Biochemist: How does a binder grip exposed leucines, which favor a greasy partner, when they lie among acidic side chains and backbone groups that need water or hydrogen bonds? That is the problem at this site on a polymerase nucleotidyl transferase domain-containing protein from Pseudomonadota.

The target is: MKPSLLLQSRKKEILAVFGKYPLICNPRVFGSVSRGDDTENSDIDLLVDAKTGTTLLDLGGLQEELQKLLGIKVDLLTPDDISAHFRDKVLTEAVAL

The starting 70-residue minibinder is: MKASEIQEQLKEIKKSLKTPDSETAKEILRVANYVLQKMRSKHFASPEAREQYQEIVELAEELVEEVKKQ

The predicted pose of the binder on its target:
Amino acid sequence: MKPSLLLQSRKKEILAVFGKYPLICNPRVFGSVSRGDDTENSDIDLLVDAKTGTTLLDLGGLQEELQKLLGIKVDLLTPDDISAHFRDKVLTEAVAL
Amino acid sequence: MKASEIQEQLKEIKKSLKTPDSETAKEILRVANYVLQKMRSKHFASPEAREQYQEIVELAEELVEEVKKQ
Repeated sequence: MKPSLLLQSRKKEILAVFGKYPLICNPRVFGSVSRGDDTENSDIDLLVDAKTGTTLLDLGGLQEELQKLLGIKVDLLTPDDISAHFRDKVLTEAVAL
Repeated sequence: MKASEIQEQLKEIKKSLKTPDSETAKEILRVANYVLQKMRSKHFASPEAREQYQEIVELAEELVEEVKKQ
């Protein structure tokens, strides 16, 4: 199943997982999913905002839980993780979950 | 997360690596694997943080190796 279809069909479960992580908010998709050109082999690129106090354990736990839920590799990034050369493009193309 | 915050948190974890129990070891691997996966993402790469990025990769790999020795 394409990641774009999986995200649509499991949206409520995904948002419930995010609810466990109150300092991590504003989940958005970018990359091939947001452009509509994902394939069955595509990863899921997620963009989130991490409030002050967020730990690597929070982010790692969230990424692991989403990968288990979806059975697809999930790259969980914040705006600071994205190259400054591409950051504005990524932020513009990102679509809210 | 900024590169400096990632590096700081990995260094703090490394300081606490003395004899982790199995749950702590799993948490350390989760953190290290998250960092390593992020560094391999095609969207992750800041030219201005390139050298610090390499240091972060080495720290995360050291955490994995230290946990394996336990």

Structural biologist: All structures and outcomes here are computed predictions, untested by experiment. Two binder helices surround target L56, and the second also reaches a target strand around D75. The binder's N-terminus and a loop after its second helix approach target D81.

Biochemist: Call the best design so far the baseline. Does the candidate with I13Y and Y34W outperform it?

Structural biologist: No, it is predicted to underperform badly. Binder Y34, on the second helix, lies against target L56, L59, G60 and Q63 and hydrogen-bonds to the backbone of L76. Tryptophan keeps the packing but bonds to target Q63 instead. The new Y13, on the binder's first helix, only grazes target L57. The lost backbone bond may matter, but neither replacement is isolated.

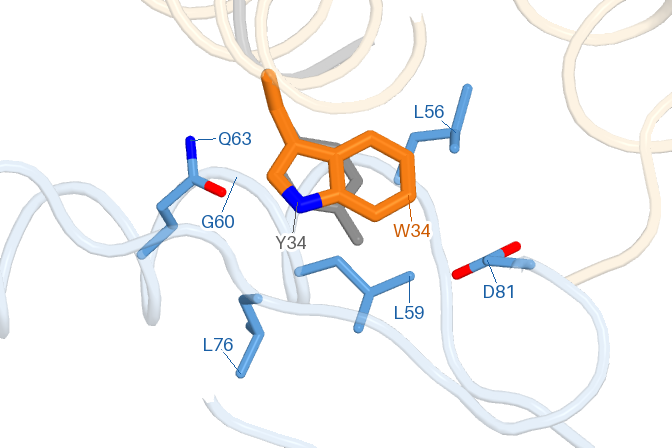
Y34W beside target L56, Q63 and L76, with the old side chain gray, the new one orange and target residues blue. Dashes in these pictures mark polar contacts in a single prediction; the discussion ignores those that don't recur across predictions.

Biochemist: Does the candidate with V31A and K38L improve binding?

Structural biologist: Yes, predicted binding improves, and both replacements enter the baseline. On the binder's second helix, A31 still touches target L56 and L57. Binder L38 gives up lysine's salt bridge with target D81 but stays against L77 and D81. Alanine may ease a tight fit, and leucine may suit the hydrophobic L77 better than a charged chain does. Either could account for the gain.

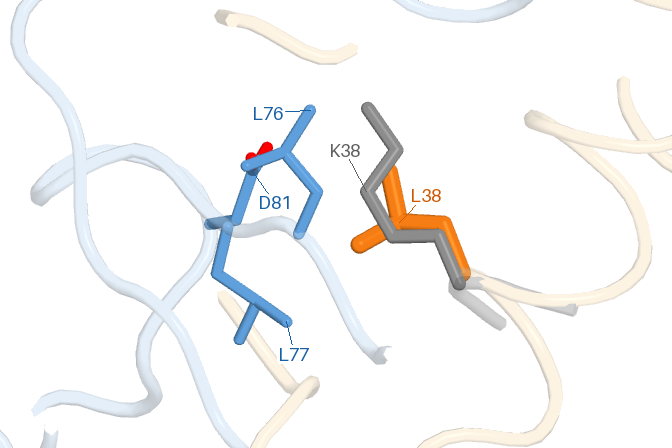
K38L beside target L76, L77 and D81.

Biochemist: Is A31F with F44R bad news for binding?

Structural biologist: Yes, modelled binding suffers greatly. In the binder's loop, R44 adds a salt bridge to target D81. Binder F31 touches the same two leucines as alanine, but binder L10 loses target L56, binder Y34 stops packing against target L76, and binder Q9 loses its bond to the target T54 backbone. That suggests the ring wedges the surfaces apart.

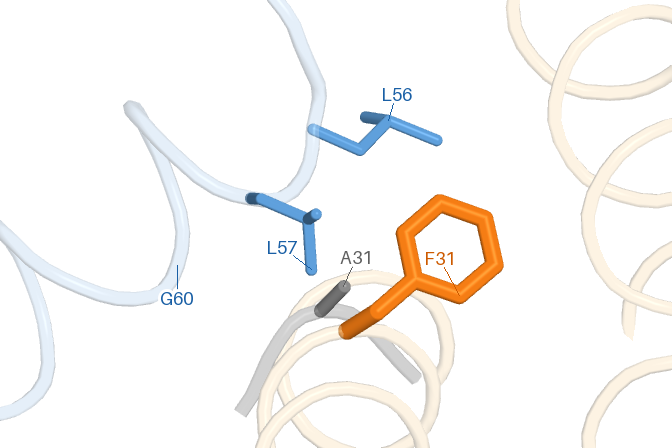
A31F beside target L56, L57 and G60.

Biochemist: What affinity change is expected from E5M with A31L?

Structural biologist: A large predicted decrease. Binder E5, on the first helix, only brushes target T54, and methionine finds no lasting partner. Binder L31 still meets target L56 and L57, while the bond from binder Q9 to target T54 disappears again. Since position 5 has so little contact to lose, I suspect crowding at 31.

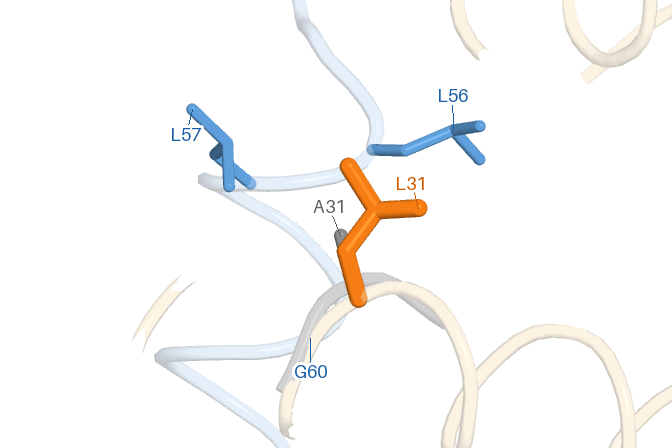
A31L beside target L56, L57 and G60.

Biochemist: Is binding impaired by Q37T with S41H?

Structural biologist: Yes, it is predicted to be impaired. Binder Q37 reaches from the second helix to hydrogen-bond with target Q63, Q67, D75 and the V74 backbone. The shorter threonine loses that whole network. In the binder's loop, H41 gains packing against target F30, D75 and L77 and a hydrogen bond to D45, apparently too little to compensate.

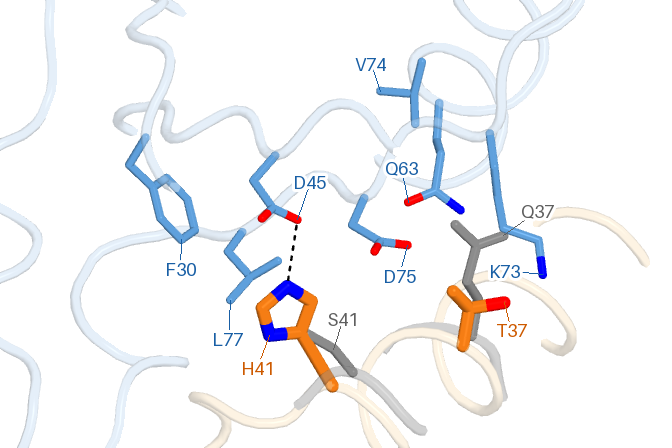
Q37T and S41H among target F30, D45, Q63, V74 and D75.

Biochemist: Is it fair to say that Y34K with F44W beats the baseline?

Structural biologist: No, its computed binding is far weaker. Binder K34 keeps a bond to the target L76 backbone but loses contact with L56, and binder W44 only skims target D81 and S83. A flexible, charged chain is probably a poor substitute for an aromatic ring among leucines, though the loop replacement may contribute.

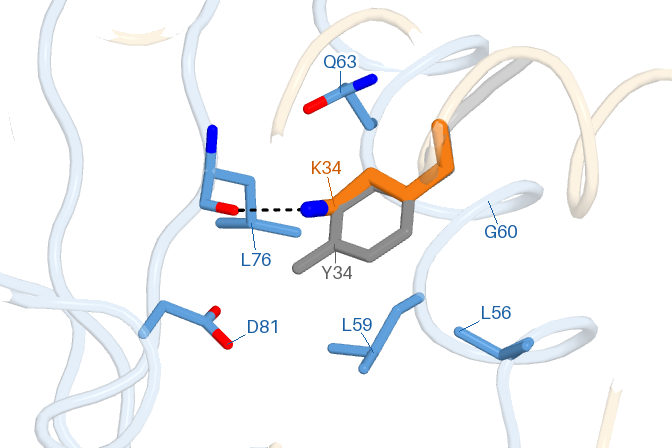
Y34K beside target L56, L59 and L76.

Biochemist: Does E27W with Y34F bind better than the baseline?

Structural biologist: No, predicted binding declines. On the binder's second helix, W27 rests against target L57 and G61, where glutamate hardly reached L57. Binder F34 preserves tyrosine's packing but has no hydroxyl to bond with the target L76 backbone. The decline despite added packing hints that this hydroxyl is valuable.

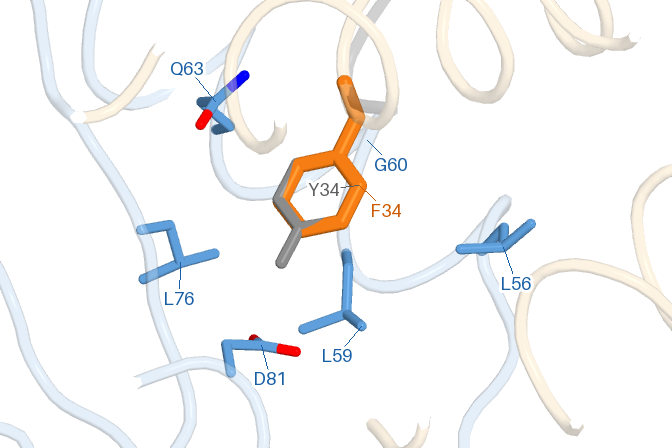
Y34F beside target L56, Q63 and L76.

Biochemist: Does I13Y with E27R spell trouble?

Structural biologist: No, it is good news: predicted binding rises, and both join the baseline. Binder Y13 now covers target L56 and L57, where isoleucine only grazed L57. Binder R27 also settles against target L57, presumably through its long aliphatic stem. Better burial of the leucines is a plausible reason. I13Y also appeared in a much weaker candidate, but there it had V31 and W34 for company.

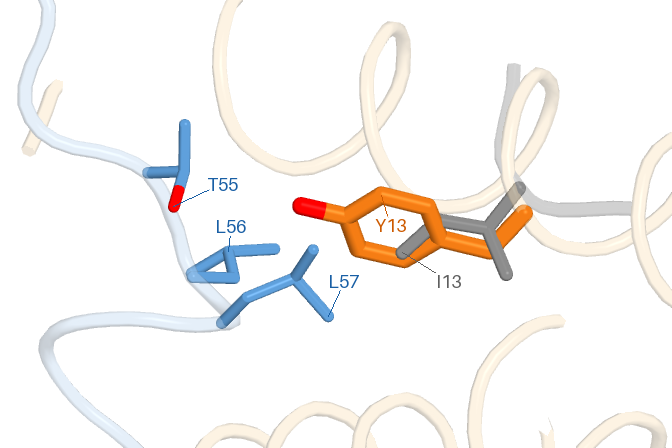
I13Y beside target T55, L56 and L57.

Biochemist: How should affinity change with K11R and H43P?

Structural biologist: Hardly at all, by prediction, so the baseline stays. Binder position 11, on the first helix, has no stable target contact either way. In the loop, binder H43 touches target F30 and F86 and shares a backbone hydrogen bond with S83. Proline loses all of these, suggesting that they contribute little overall.

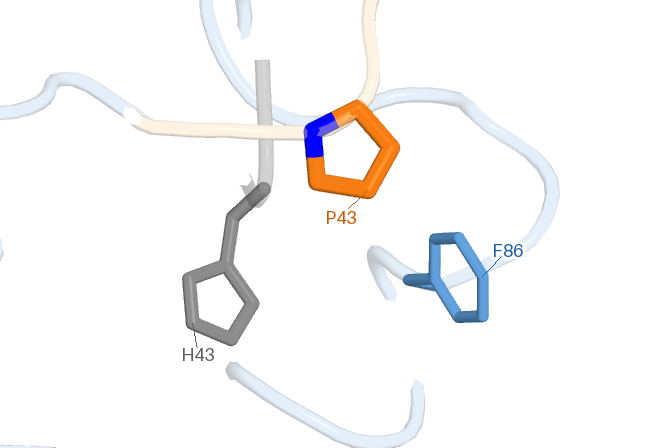
H43P near target F86, with the old binder laid onto the new pose.

Biochemist: Does R30H with H43P weaken binding?

Structural biologist: No, modelled binding is preserved, though neither replacement is kept. On the second helix, binder H30 still contacts target G60 and E64 but lacks arginine's salt bridge to E64. Binder P43 again sheds most of histidine's contacts. The salt bridge seems dispensable, perhaps because water competes well for those charges.

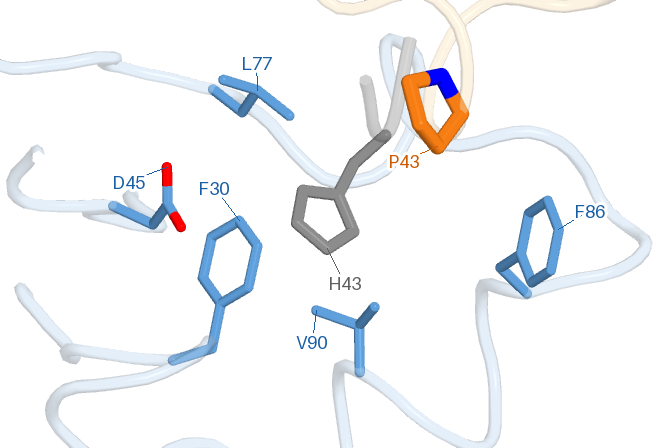
H43P near target F30, F86 and V90.

Biochemist: Would A31V with Y34F outperform the baseline?

Structural biologist: No, it is predicted to underperform. Binder F34 loses both the bond and the packing with target L76. Binder V31 keeps its contacts with target L56 and L57, but binder Y13 loses both. Y13 also made little contact when previously paired with V31, so alanine may leave room for its ring.

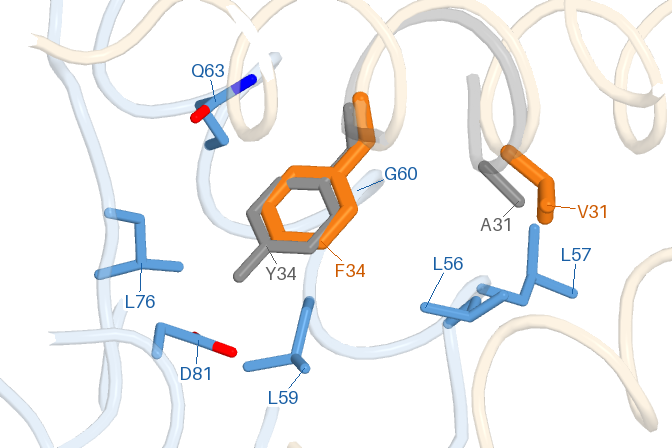
Y34F and A31V beside target L56, L57 and L76.

Biochemist: Is binding improved by K2R with R27M?

Structural biologist: No, computed binding is on a par, and the baseline holds. Near the N-terminus, binder R2 meets target D80 as lysine did. Binder M27 lies against target L57 as arginine did, which suggests that position 27 has no need of a positive charge.

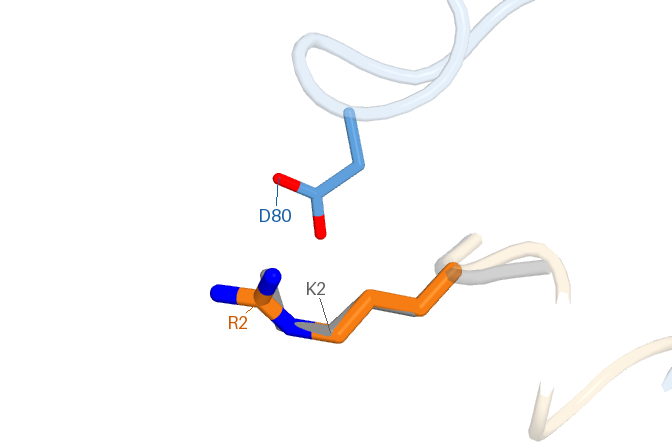
K2R beside target D80.

Biochemist: Is M1E with S41T bad news?

Structural biologist: Yes, predicted binding suffers. Binder M1 nestles against target T55 and L56 while its backbone bonds to T78 and D81. Glutamate holds none of these contacts, plausibly because an acid suits neither the leucine nor the nearby aspartates. Binder T41 gains contact with target D75, and binder K2 a salt bridge with target D81, without rescuing the candidate.

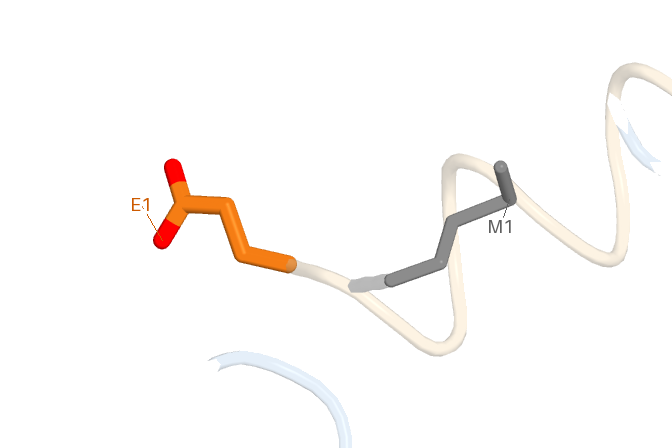
M1E with the old binder laid onto the new pose and no target residue close enough to draw.

Biochemist: What affinity change do you expect from K42V with F44Y?

Structural biologist: None to speak of in the predictions, so neither is adopted. Both sit in the binder's loop. Valine loses lysine's faint contact with target F86, and tyrosine leans on target D81 just as phenylalanine does, with no new bond from its hydroxyl.

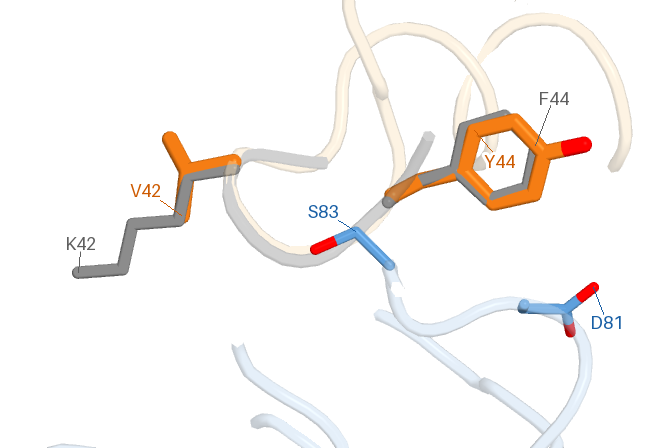
F44Y and K42V near target D81 and S83.

Biochemist: Do I6L and F44H impair binding?

Structural biologist: No, it is predicted to be preserved, and the baseline is unchanged. Binder L6, on the first helix, keeps isoleucine's hydrophobic contact with target L56. Binder H44 stays against target D81, so several kinds of ring appear to serve there.

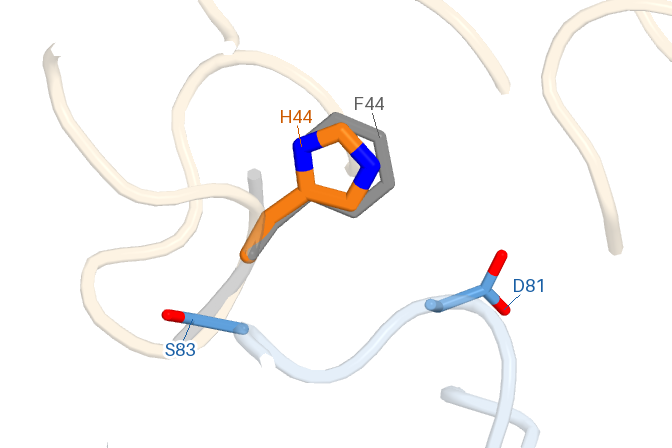
F44H beside target D81 and S83.

Biochemist: Does the candidate with M1L and Y34E surpass the baseline?

Structural biologist: No, its predicted binding is far worse. The binder cannot be placed reliably on the target, so its new contacts are unknown. Glutamate at binder position 34 would remove the ring and hydroxyl and put a charge among target leucines. That is a likely cause, but the effect of M1L cannot be separated.

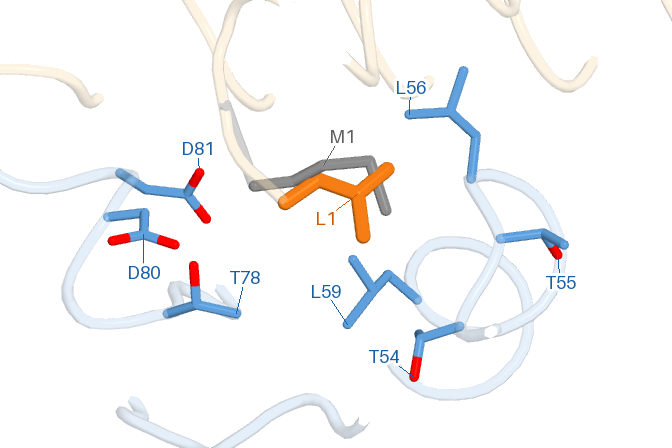
M1L with target T55, L56, T78 and D81.

Biochemist: Does M1R with Q9E improve binding?

Structural biologist: No, modelled binding declines. Binder E9, on the first helix, retains glutamine's contacts with target T55 and L56, including the bond to the L56 backbone. Binder R1 touches target L56 and bonds to the T54 backbone, but loses the bonds to T78 and D81. That loss may be responsible, as may the added charge at position 9.

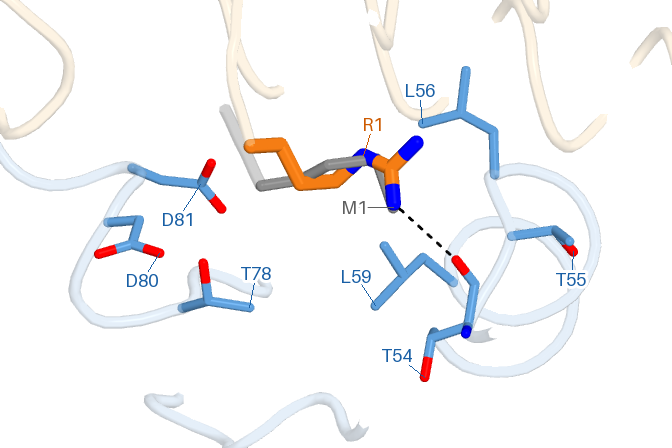
M1R with target T54, L56, T78 and D81.

Biochemist: Which design comes out best overall?

Structural biologist: The one carrying I13Y, E27R, V31A and K38L. It is predicted to bind far better than the start, with a confidently modelled interface.

Its sequence is: MKASEIQEQLKEYKKSLKTPDSETAKRILRAANYVLQLMRSKHFASPEAREQYQEIVELAEELVEEVKKQ

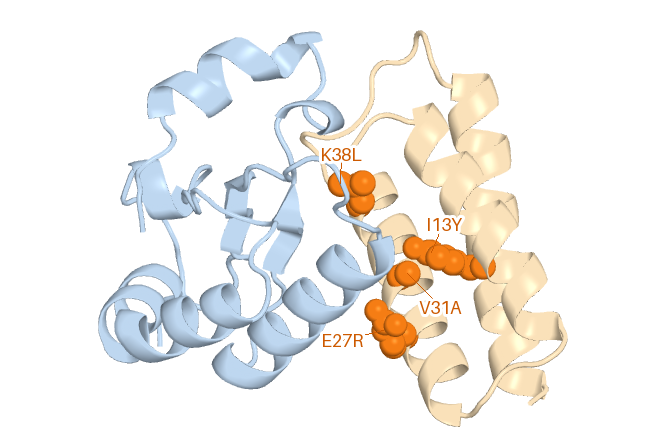
The final complex, with the target pale blue, the binder pale orange and side chains that differ from the start as orange spheres.

Biochemist: So what does this target want from a binder?

Structural biologist: The predictions favor hydrophobic cover for target L56 and L57, bordered by hydrogen bonds. Binder M1, I6, L10, Y13, A31 and V35 supply much of that cover, helped by arginine or methionine at 27, while binder L38 meets target L77. Tyrosine is favored at binder position 34, where it both packs and bonds to the target L76 backbone, and glutamine at 37, where it reaches several polar partners. Binder positions 2, 11, 30, 42 and 43 tolerate the replacements tried, and 44 accepts phenylalanine, tyrosine or histidine.

Because the replacements come in pairs, these individual preferences are inferences. Still, the predictions argue against anything bulkier than alanine at binder position 31, replacing Y34, shortening Q37, or putting a charged side chain in place of M1.